Designing an antibody against ribosomal protein mL53

The target is mL53, a protein of the large mitochondrial ribosomal subunit, here from budding yeasts (Saccharomycetales). Its site spans several β-strands, their loops and a neighbouring helical stretch. The binder is an antibody Fv with a heavy chain (HC) and a light chain (LC).

Target sequence: MITKYFAKVSVSFNPLVAAAKPARVFLSNIPPKSRNASIALTQKILAPSSTEPSVISVTFKDGNVISLDPTQNSTVEVAEAFDRYSRVLKLKDDISEE

Starting design: VH: QVQLQESGPGLVKPSETLSLTCTVSGGSVSSVTAEWGWIRQPPGKGLEWIGSIDFIGQTDYNPSLKSRVTISVDTSKNQFSLKMNSMTAADTAVYYCARREHQEIIGGKPVGGPKNMYWGQGTLVTVSS VL: QSALTQPPSVSGAPGQRVAISCTGSSANTGGGMLVHWYQQLPRTAPKLLIYGNSKRASGVPDRFSGSQSGTSASLVITGLQPEDEADYFCQSFDSSGLWHVFGTGTKVTVL

The predicted pose of the binder on its target:
Amino acid sequence: MITKYFAKVSVSFNPLVAAAKPARVFLSNIPPKSRNASIALTQKILAPSSTEPSVISVTFKDGNVISLDPTQNSTVEVAEAFDRYSRVLKLKDDISEE
Amino acid sequence: QVQLQESGPGLVKPSETLSLTCTVSGGSVSSVTAEWGWIRQPPGKGLEWIGSIDFIGQTDYNPSLKSRVTISVDTSKNQFSLKMNSMTAADTAVYYCARREHQEIIGGKPVGGPKNMYWGQGTLVTVSS
Amino acid sequence: QSALTQPPSVSGAPGQRVAISCTGSSANTGGGMLVHWYQQLPRTAPKLLIYGNSKRASGVPDRFSGSQSGTSASLVITGLQPEDEADYFCQSFDSSGLWHVFGTGTKVTVL
């Protein structure tokens, strides 16, 4: 998973349910060196009784914010969704550097 | 369709605290796909970002204002608020509340494109003796 | 903190083309410039016009278009109409992507 272009990551989920696996894998792919350094990471743990939806939200370094429901996406789909936009930014960055 | 309405005093004395509230209708202030912000525009001047609050409760404040600004949410009233301490004449402006929507991924595919803010009507705040 | 630079004013006759530039002073270290455009009619709130550099907001006529290249963006109005007389602001983000940065504003006058 490409994390170079992440500025902020916000994750709200119940980690104790089986459907939480994509969120747990997503979080494990954020480099420890980047946490609270280049990437501001915040988590909200949902109570078992909560009716709030689960969400992963990424703010990119161009200011765009992309969010998804990790209970409705596979682990691979979550990574690909954010990688798709990271590749757009990588292309813009490569063009600027020439 | 989400609507935003600012409320609060139009006149504040120097050194006092401004307190503004934005009432959200047609949607929820707890939305996990939105962020809530405040912007101001001094008369005849440009727009200035004050700050925002997200669904987790994380706040991002303009560094030049950070020491005197607090943004908060009241989910029971479906409102978010601005508190700004130590008001001076330089703080006279139209204050806008705003909603920023995220770009969502639904069914593994992006819906729409990069979006930004929808604004309330604005409220004039005058700081005068 | 640095504002995006816009011309203070532009003017055109009905039916003409006008262009408004929006120039950043810093490179985005994370991936380039993402620009939104707002129209502000007299004594009203700004209204989203163009988002994501080039996409028109709902209800915005085809005569409005946006583009972005390098550290610069442009809003173009073709077929200029009297109701287009307004202030226009670009908005982007600082190099971190966390802080909203506004343009200095451009007044469009219809002659």

Numbering is sequential along each chain, not by an antibody scheme. Binder residues carry HC or LC, and unlabelled residues belong to the target. Every structure and effect here comes from comparing computed models, and nothing has been measured.

At the start, the HC's third loop lies along target strand N64 to L68, its second loop covers K8, S10, T42 and V55, and the LC meets the turn at K61 to G63. Each variant is built from the running best and compared with it.

We begin with HC E35F and HC Q58S. The glutamate only grazes K8 and V65, while the glutamine hydrogen-bonds to T42. With both substitutions, binding drops, per the model. HC F35 packs on V65, and HC S58 bonds to K8 instead of T42. Serine is probably too short to reach T42, and removing an acid near K8 may also cost something. The starting design stays.

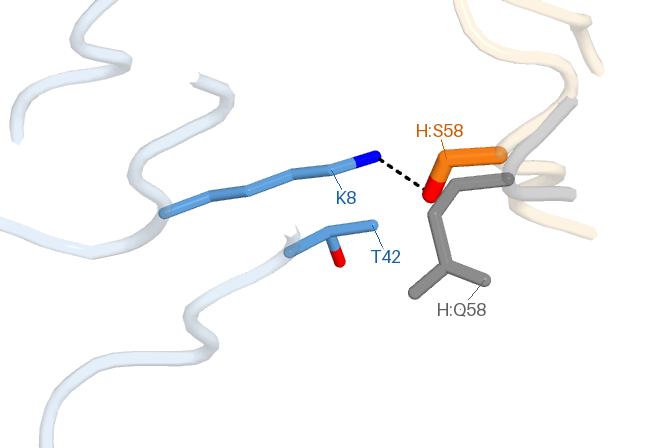
HC Q58S beside target K8 and T42, with the old side chain gray, the new one orange and target residues blue. Throughout, dashed lines are the polar contacts of just the one model drawn; the description keeps to bonds found in a majority of the models.

Next come HC F55Y, LC G30S and LC S96D. The phenylalanine rests on S10, V55 and S57; the two LC residues lie lightly against K61 and other nearby residues. If these substitutions are made, the binder is predicted to bind much worse. No reliable pose emerges, so there are no new contacts to read. Tyrosine's hydroxyl might crowd the strand surface, but either LC change could be responsible.

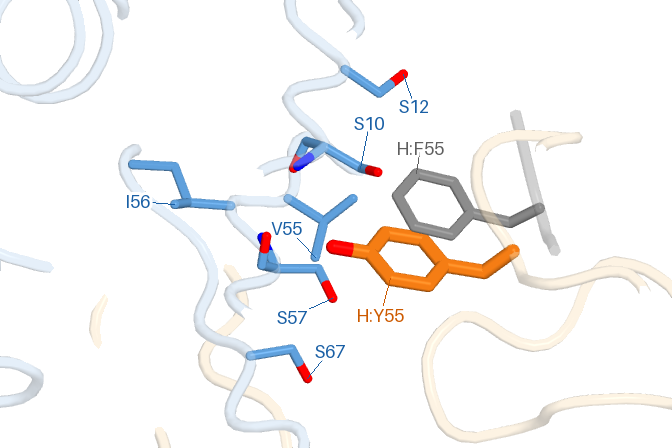
HC F55Y, overlaid on the earlier pose, near target S10, V55 and S57.

In HC E35R, LC G30K and LC F93L, the first two positions make only marginal contact, whereas the phenylalanine lies against D62 and G63. Taken together, they appear to disfavor predicted binding strongly, and the complex becomes uncertain. Plausibly the new positive charges are unwelcome near K8 and K61, and leucine covers the turn less well than a flat ring.

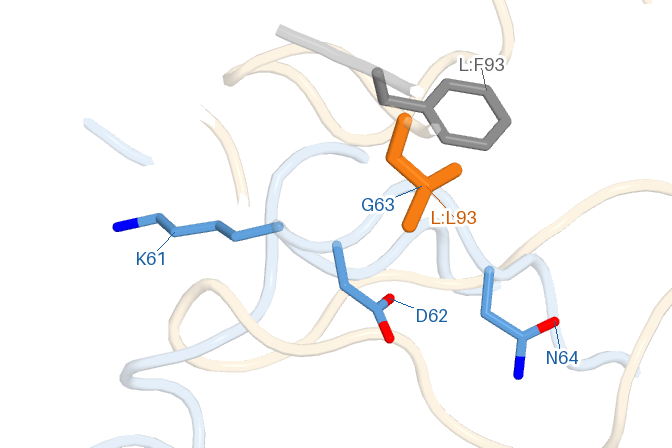
LC F93L, overlaid on the earlier pose, at target K61 to N64.

LC G31N replaces a glycine that brushes Y5, L89 and K92, and LC F93G removes the ring on D62 and G63. Introducing them is expected to lower binding sharply. The model cannot place this binder with confidence. Both variants lacking LC F93 behave this way, which suggests that the ring matters, though neither isolates it.

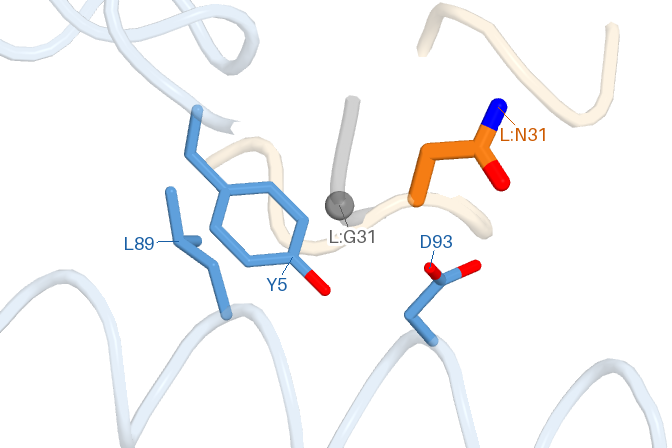
LC G31N, overlaid on the earlier pose, near target Y5, L89 and D93.

Now consider HC I105L with LC G32W. The isoleucine packs against I66, L68 and A81 and pairs its backbone with S67; the glycine just reaches D62. This variant's predicted affinity is far lower than that of the running best, with no dependable pose. Tryptophan may be too bulky, or leucine, which lacks β-branching, may support the strand pairing less well.

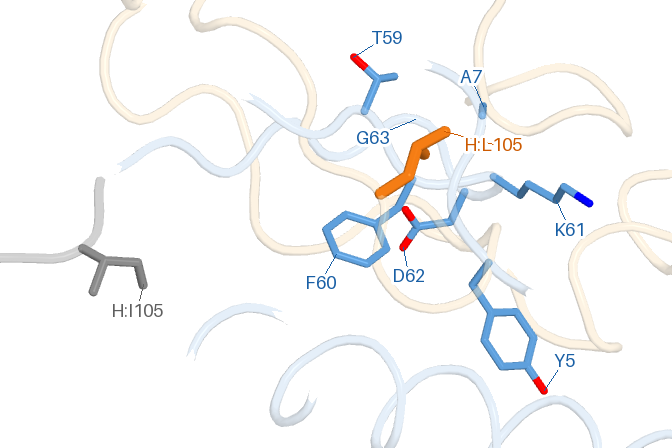
HC I105L, overlaid on the earlier pose, with target Y5, A7 and T59 to G63 drawn.

LC G31R and LC S95D alter two fringe positions, the first near Y5, L89 and K92, the second near K61. Edited this way, the binder is predicted to bind less strongly. The arginine only grazes D93 and the aspartate only grazes K61, so neither charge gains a salt bridge. Contacts appear elsewhere, at D62 and T59, and the contacts do not explain the decline.

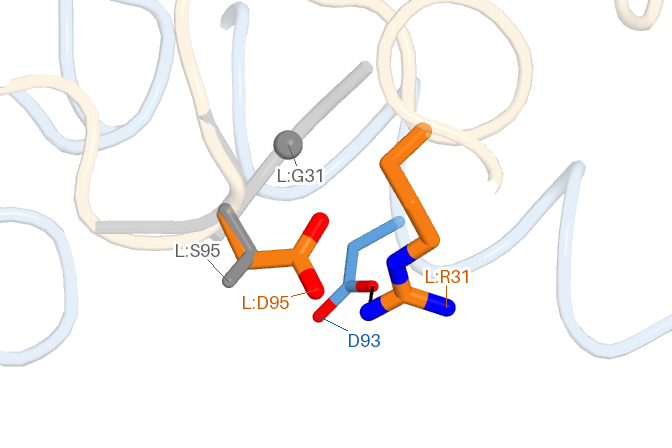
LC G31R and LC S95D, with the old binder overlaid on the new pose and target D93 drawn.

HC Q103R and HC I105D change the two residues that pair backbones with V65 and S67. The glutamine also hydrogen-bonds to N64, and both lean on I66. Modelled binding drops steeply, and no trustworthy arrangement remains. Aspartate would set a charge against nonpolar I66, L68 and A81, a likely penalty, while arginine may lose the bond to N64.

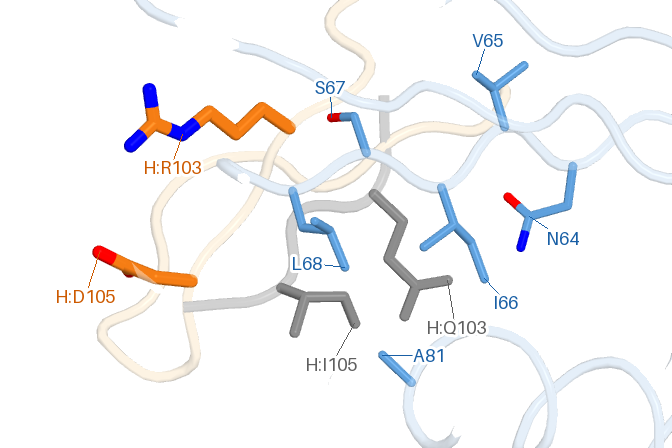
HC Q103R and HC I105D, overlaid on the earlier pose, along target N64 to L68 and A81.

HC D54S, HC F55L and HC R100L replace, respectively, a salt bridge to K8, a ring on S10, V55 and S57, and a hydrogen bond to the G63 backbone. If they are made, the binder should bind worse, by prediction. HC S54 and HC L100 make no lasting contact, and HC L55 keeps only V55. A new bond from HC Q58 to S10 apparently cannot repay those losses.

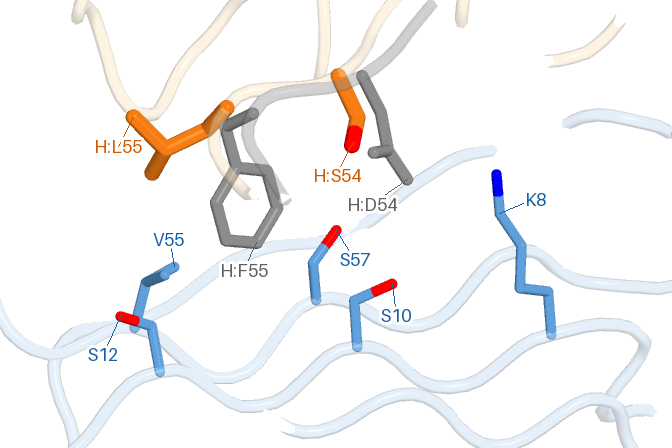
HC F55L and HC D54S near target K8, S10, V55 and S57.

Take HC F55D, HC G108E and LC G30Y. The phenylalanine covers the same strand patch, the HC glycine skims N73 and R84, and the LC glycine skims Y5, K61 and L89. As a set, they appear to disfavor binding in the model. LC Y30 packs on Y5 and K61, but HC D55 loses touch with the target, and HC E108, despite a backbone hydrogen bond with R84, sits near E77. Lost packing and charge repulsion probably outweigh the gains.

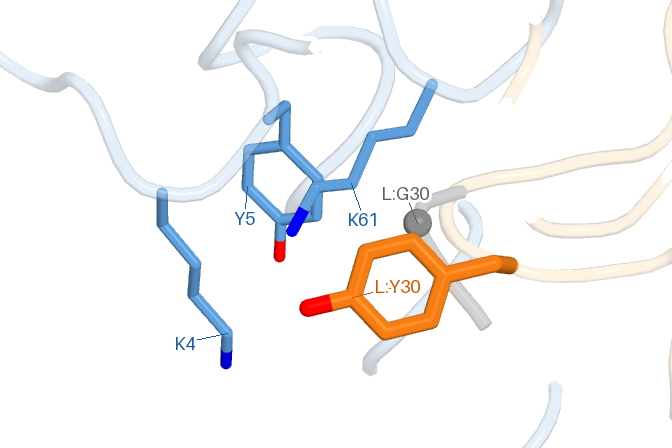
LC G30Y beside target K4, Y5 and K61.

HC F55H, HC P110L and LC L34N change the ring on S10, V55 and S57, a proline at the edge of R84, and a leucine against D62 and N64. Introducing them raises predicted binding. HC H55 hydrogen-bonds to S12, HC L110 packs on I66, and LC N34 stays against D62 while bonding to its backbone. HC I56 lets go of S10, and HC Q103 of I66. Each new side chain seems matched to its surroundings, polar with polar and nonpolar with nonpolar, though the credit cannot be divided. All three enter the running best.

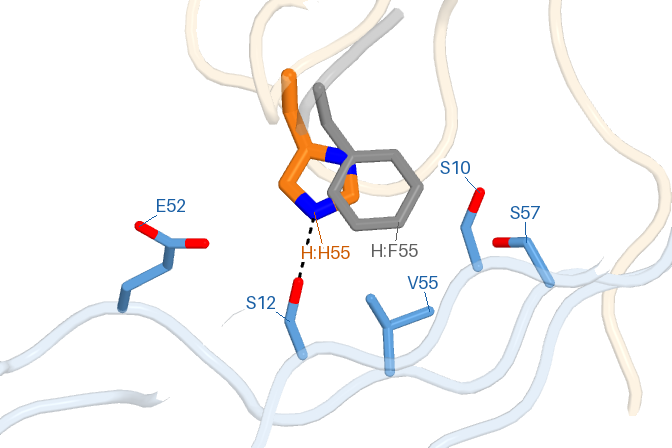
HC F55H among target S10, S12, E52, V55 and S57.

Next are HC D54L and HC H102F. The aspartate now only brushes S10, while the histidine packs on V65 and S67 and hydrogen-bonds to S67. Predicted affinity is much lower than for the running best, and the pose is unresolved. Phenylalanine cannot make that hydrogen bond, and leucine may suit the polar surface around S10 poorly.

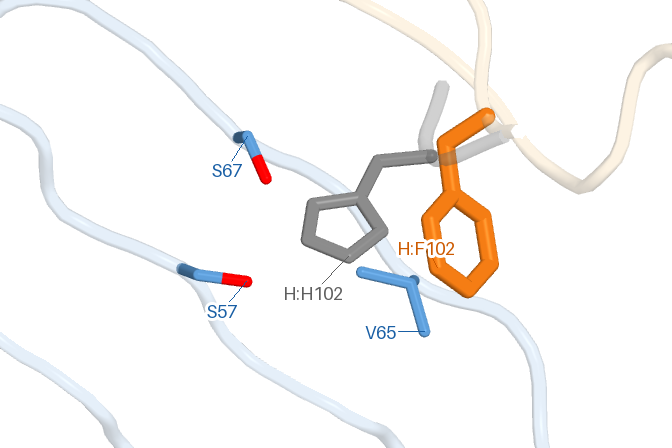
HC H102F near target S57, V65 and S67.

HC E104Y, HC I105G, HC G108L and LC G97L come together. The isoleucine holds I66, L68 and A81; the others lie loosely by S67, R84 and the T59 to G63 turn, respectively. So edited, the binder is expected to bind far less strongly, and it finds no convincing pose. Glycine at HC 105 gives up all side-chain packing and probably loosens the paired strand, but the added bulk elsewhere could also interfere.

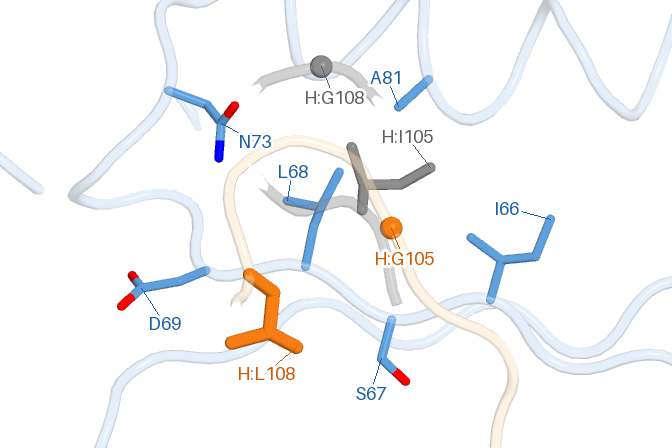
HC I105G and HC G108L near target I66, S67, L68, N73 and A81.

HC D60E, HC L110V and LC M33Q alter a salt bridge to K8, the packing on I66 and a faint contact with K92. Binding holds about steady, per the model. HC E60 barely reaches K8 and HC V110 leaves I66, while LC Q33 gains packing and a backbone hydrogen bond with K92. Gains and losses may cancel, and the running best is unchanged.

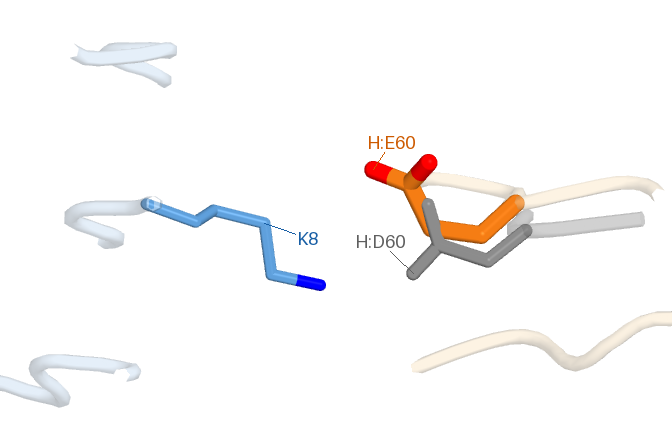
HC D60E beside target K8.

HC E35Y, HC D54L and HC G108E each replace a residue with little contact, near K8 and V65, S10, and R84 respectively. If they are made, predicted binding is far worse, with no credible complex. Two acids near K8 are removed, which may matter even without close contact. HC D54L has now appeared in two steep declines, though never alone.

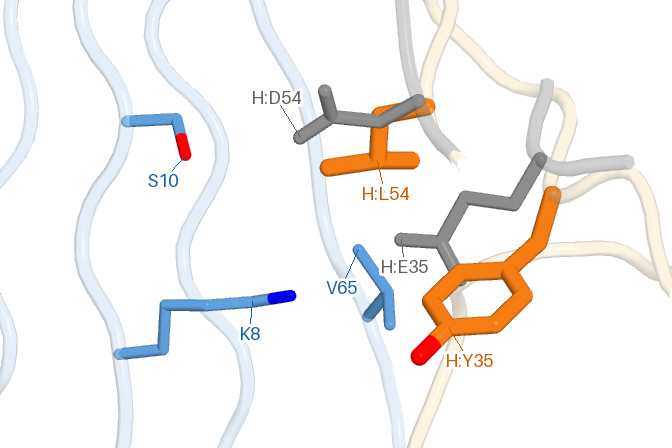
HC E35Y and HC D54L, overlaid on the earlier pose, near target K8, S10 and V65.

In HC E104V and LC G30A, the glutamate grazes S67 and the glycine grazes K61, D62 and D93. The pair appears roughly binding-neutral in the model. Valine still hardly meets S67, and alanine adds packing on K61, presumably too little to matter. Neither is carried forward from this variant.

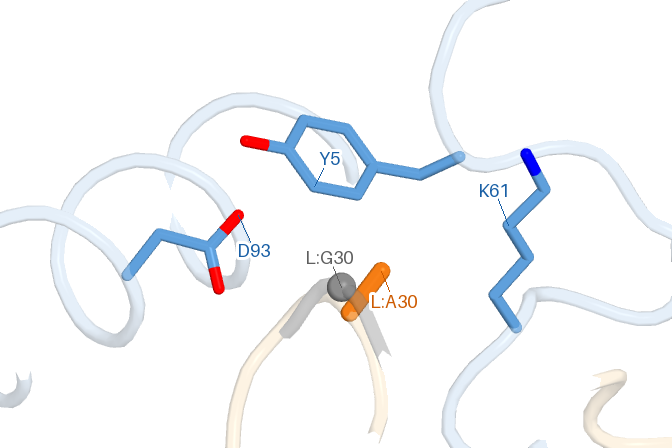
LC G30A near target Y5, K61 and D93.

Now take HC I105V, HC M117A, LC N28Y and LC G32L. The isoleucine sits on I66, L68 and A81, the methionine and asparagine have no stable target contact at this stage, and the glycine skims D62 and D93. Introducing all four is predicted to raise binding. HC V105 keeps the S67 pairing and the packing on L68 and A81, while LC L32 nestles among Y5, D62, L89, K92 and D93. The other two remain out of contact. Leucine filling an open space is a plausible, unisolated explanation, and this variant becomes the running best.

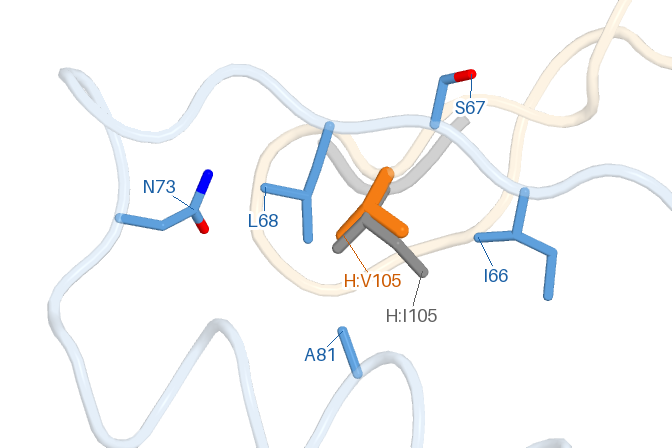
HC I105V near target I66, S67, L68 and A81.

HC V32T and HC E104V replace a valine on P53 and V55 and the glutamate beside S67. The variant's predicted affinity is higher than that of the running best, and both substitutions are kept. HC T32 packs on V55 only, and HC V104 remains marginal, so the contacts do not explain the gain. Valine might favor the loop's strand shape, but it brought no evident benefit when paired earlier with LC G30A.

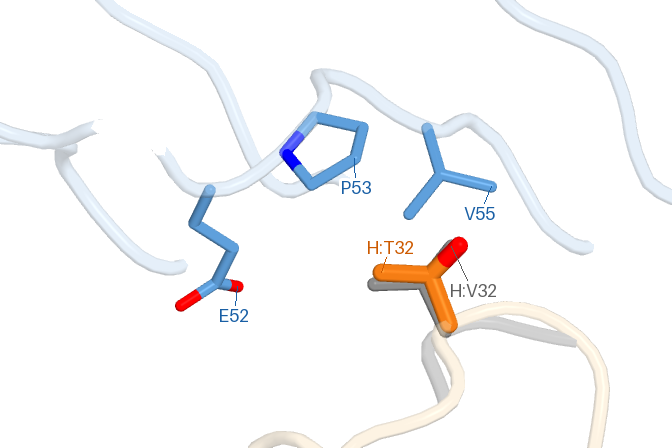
HC V32T near target E52, P53 and V55.

HC H55F and HC V104P change the histidine, now hydrogen-bonded to E52, and the valine beside S67. With these substitutions, the binder is expected to bind less strongly. Phenylalanine regains S10, V55 and S57, and neighbouring residues gain contacts with K8 and S10, but the bond to E52 goes, as does the one from HC H102 to S67. Proline itself hardly touches S67 and may distort the paired strand. More contacts need not mean a better design.

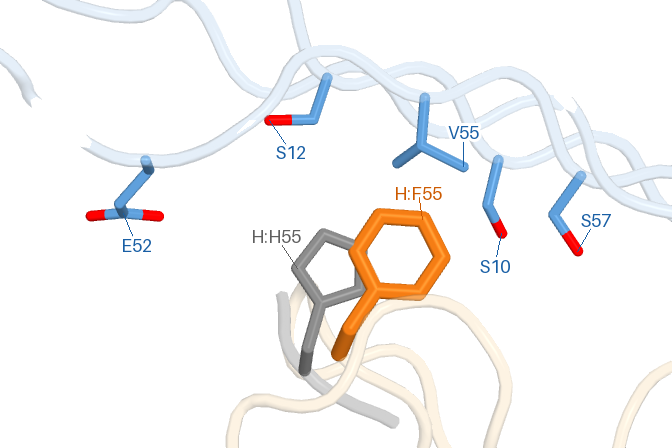
HC H55F among target S10, S12, E52, V55 and S57.

The best design overall carries HC V32T, HC F55H, HC E104V, HC I105V, HC P110L, HC M117A, LC N28Y, LC G32L and LC L34N. Its modelled interface is confident, and its predicted binding is far better than at the start.

Final design: VH: QVQLQESGPGLVKPSETLSLTCTVSGGSVSSTTAEWGWIRQPPGKGLEWIGSIDHIGQTDYNPSLKSRVTISVDTSKNQFSLKMNSMTAADTAVYYCARREHQVVIGGKLVGGPKNAYWGQGTLVTVSS VL: QSALTQPPSVSGAPGQRVAISCTGSSAYTGGLMNVHWYQQLPRTAPKLLIYGNSKRASGVPDRFSGSQSGTSASLVITGLQPEDEADYFCQSFDSSGLWHVFGTGTKVTVL

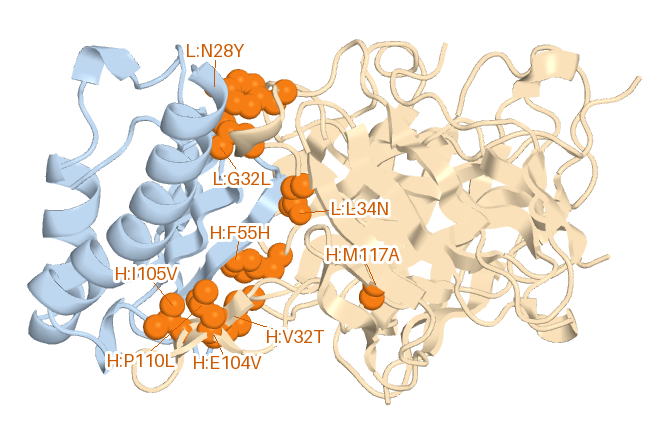
The final complex, with the target pale blue, the binder pale orange and side chains that differ from the start as orange spheres.

What does this target want? The predictions favor strand pairing with V65 and S67 through HC Q103 and HC V105, supported by hydrogen bonds from HC H102 to S67, HC Q103 to N64 and HC R100 to G63. The nonpolar patch of I66, L68 and A81 suits a β-branched hydrophobic residue at HC 105 and leucine at HC 110. Across the sheet, the favored pattern is aspartate at HC 60 for K8, glutamine at HC 58 for S10 and T42, and histidine at HC 55, within reach of S12 or E52. The turn at D62 and G63 suits a ring at LC 93 and asparagine at LC 34, with leucine at LC 32 against Y5.

The predictions argue against charge or glycine at HC 105, proline at HC 104, leucine at HC 54, bulky replacements for HC E35, and losing LC F93 or the hydrogen bond of HC H102. Because every variant combines substitutions, these preferences remain inferences.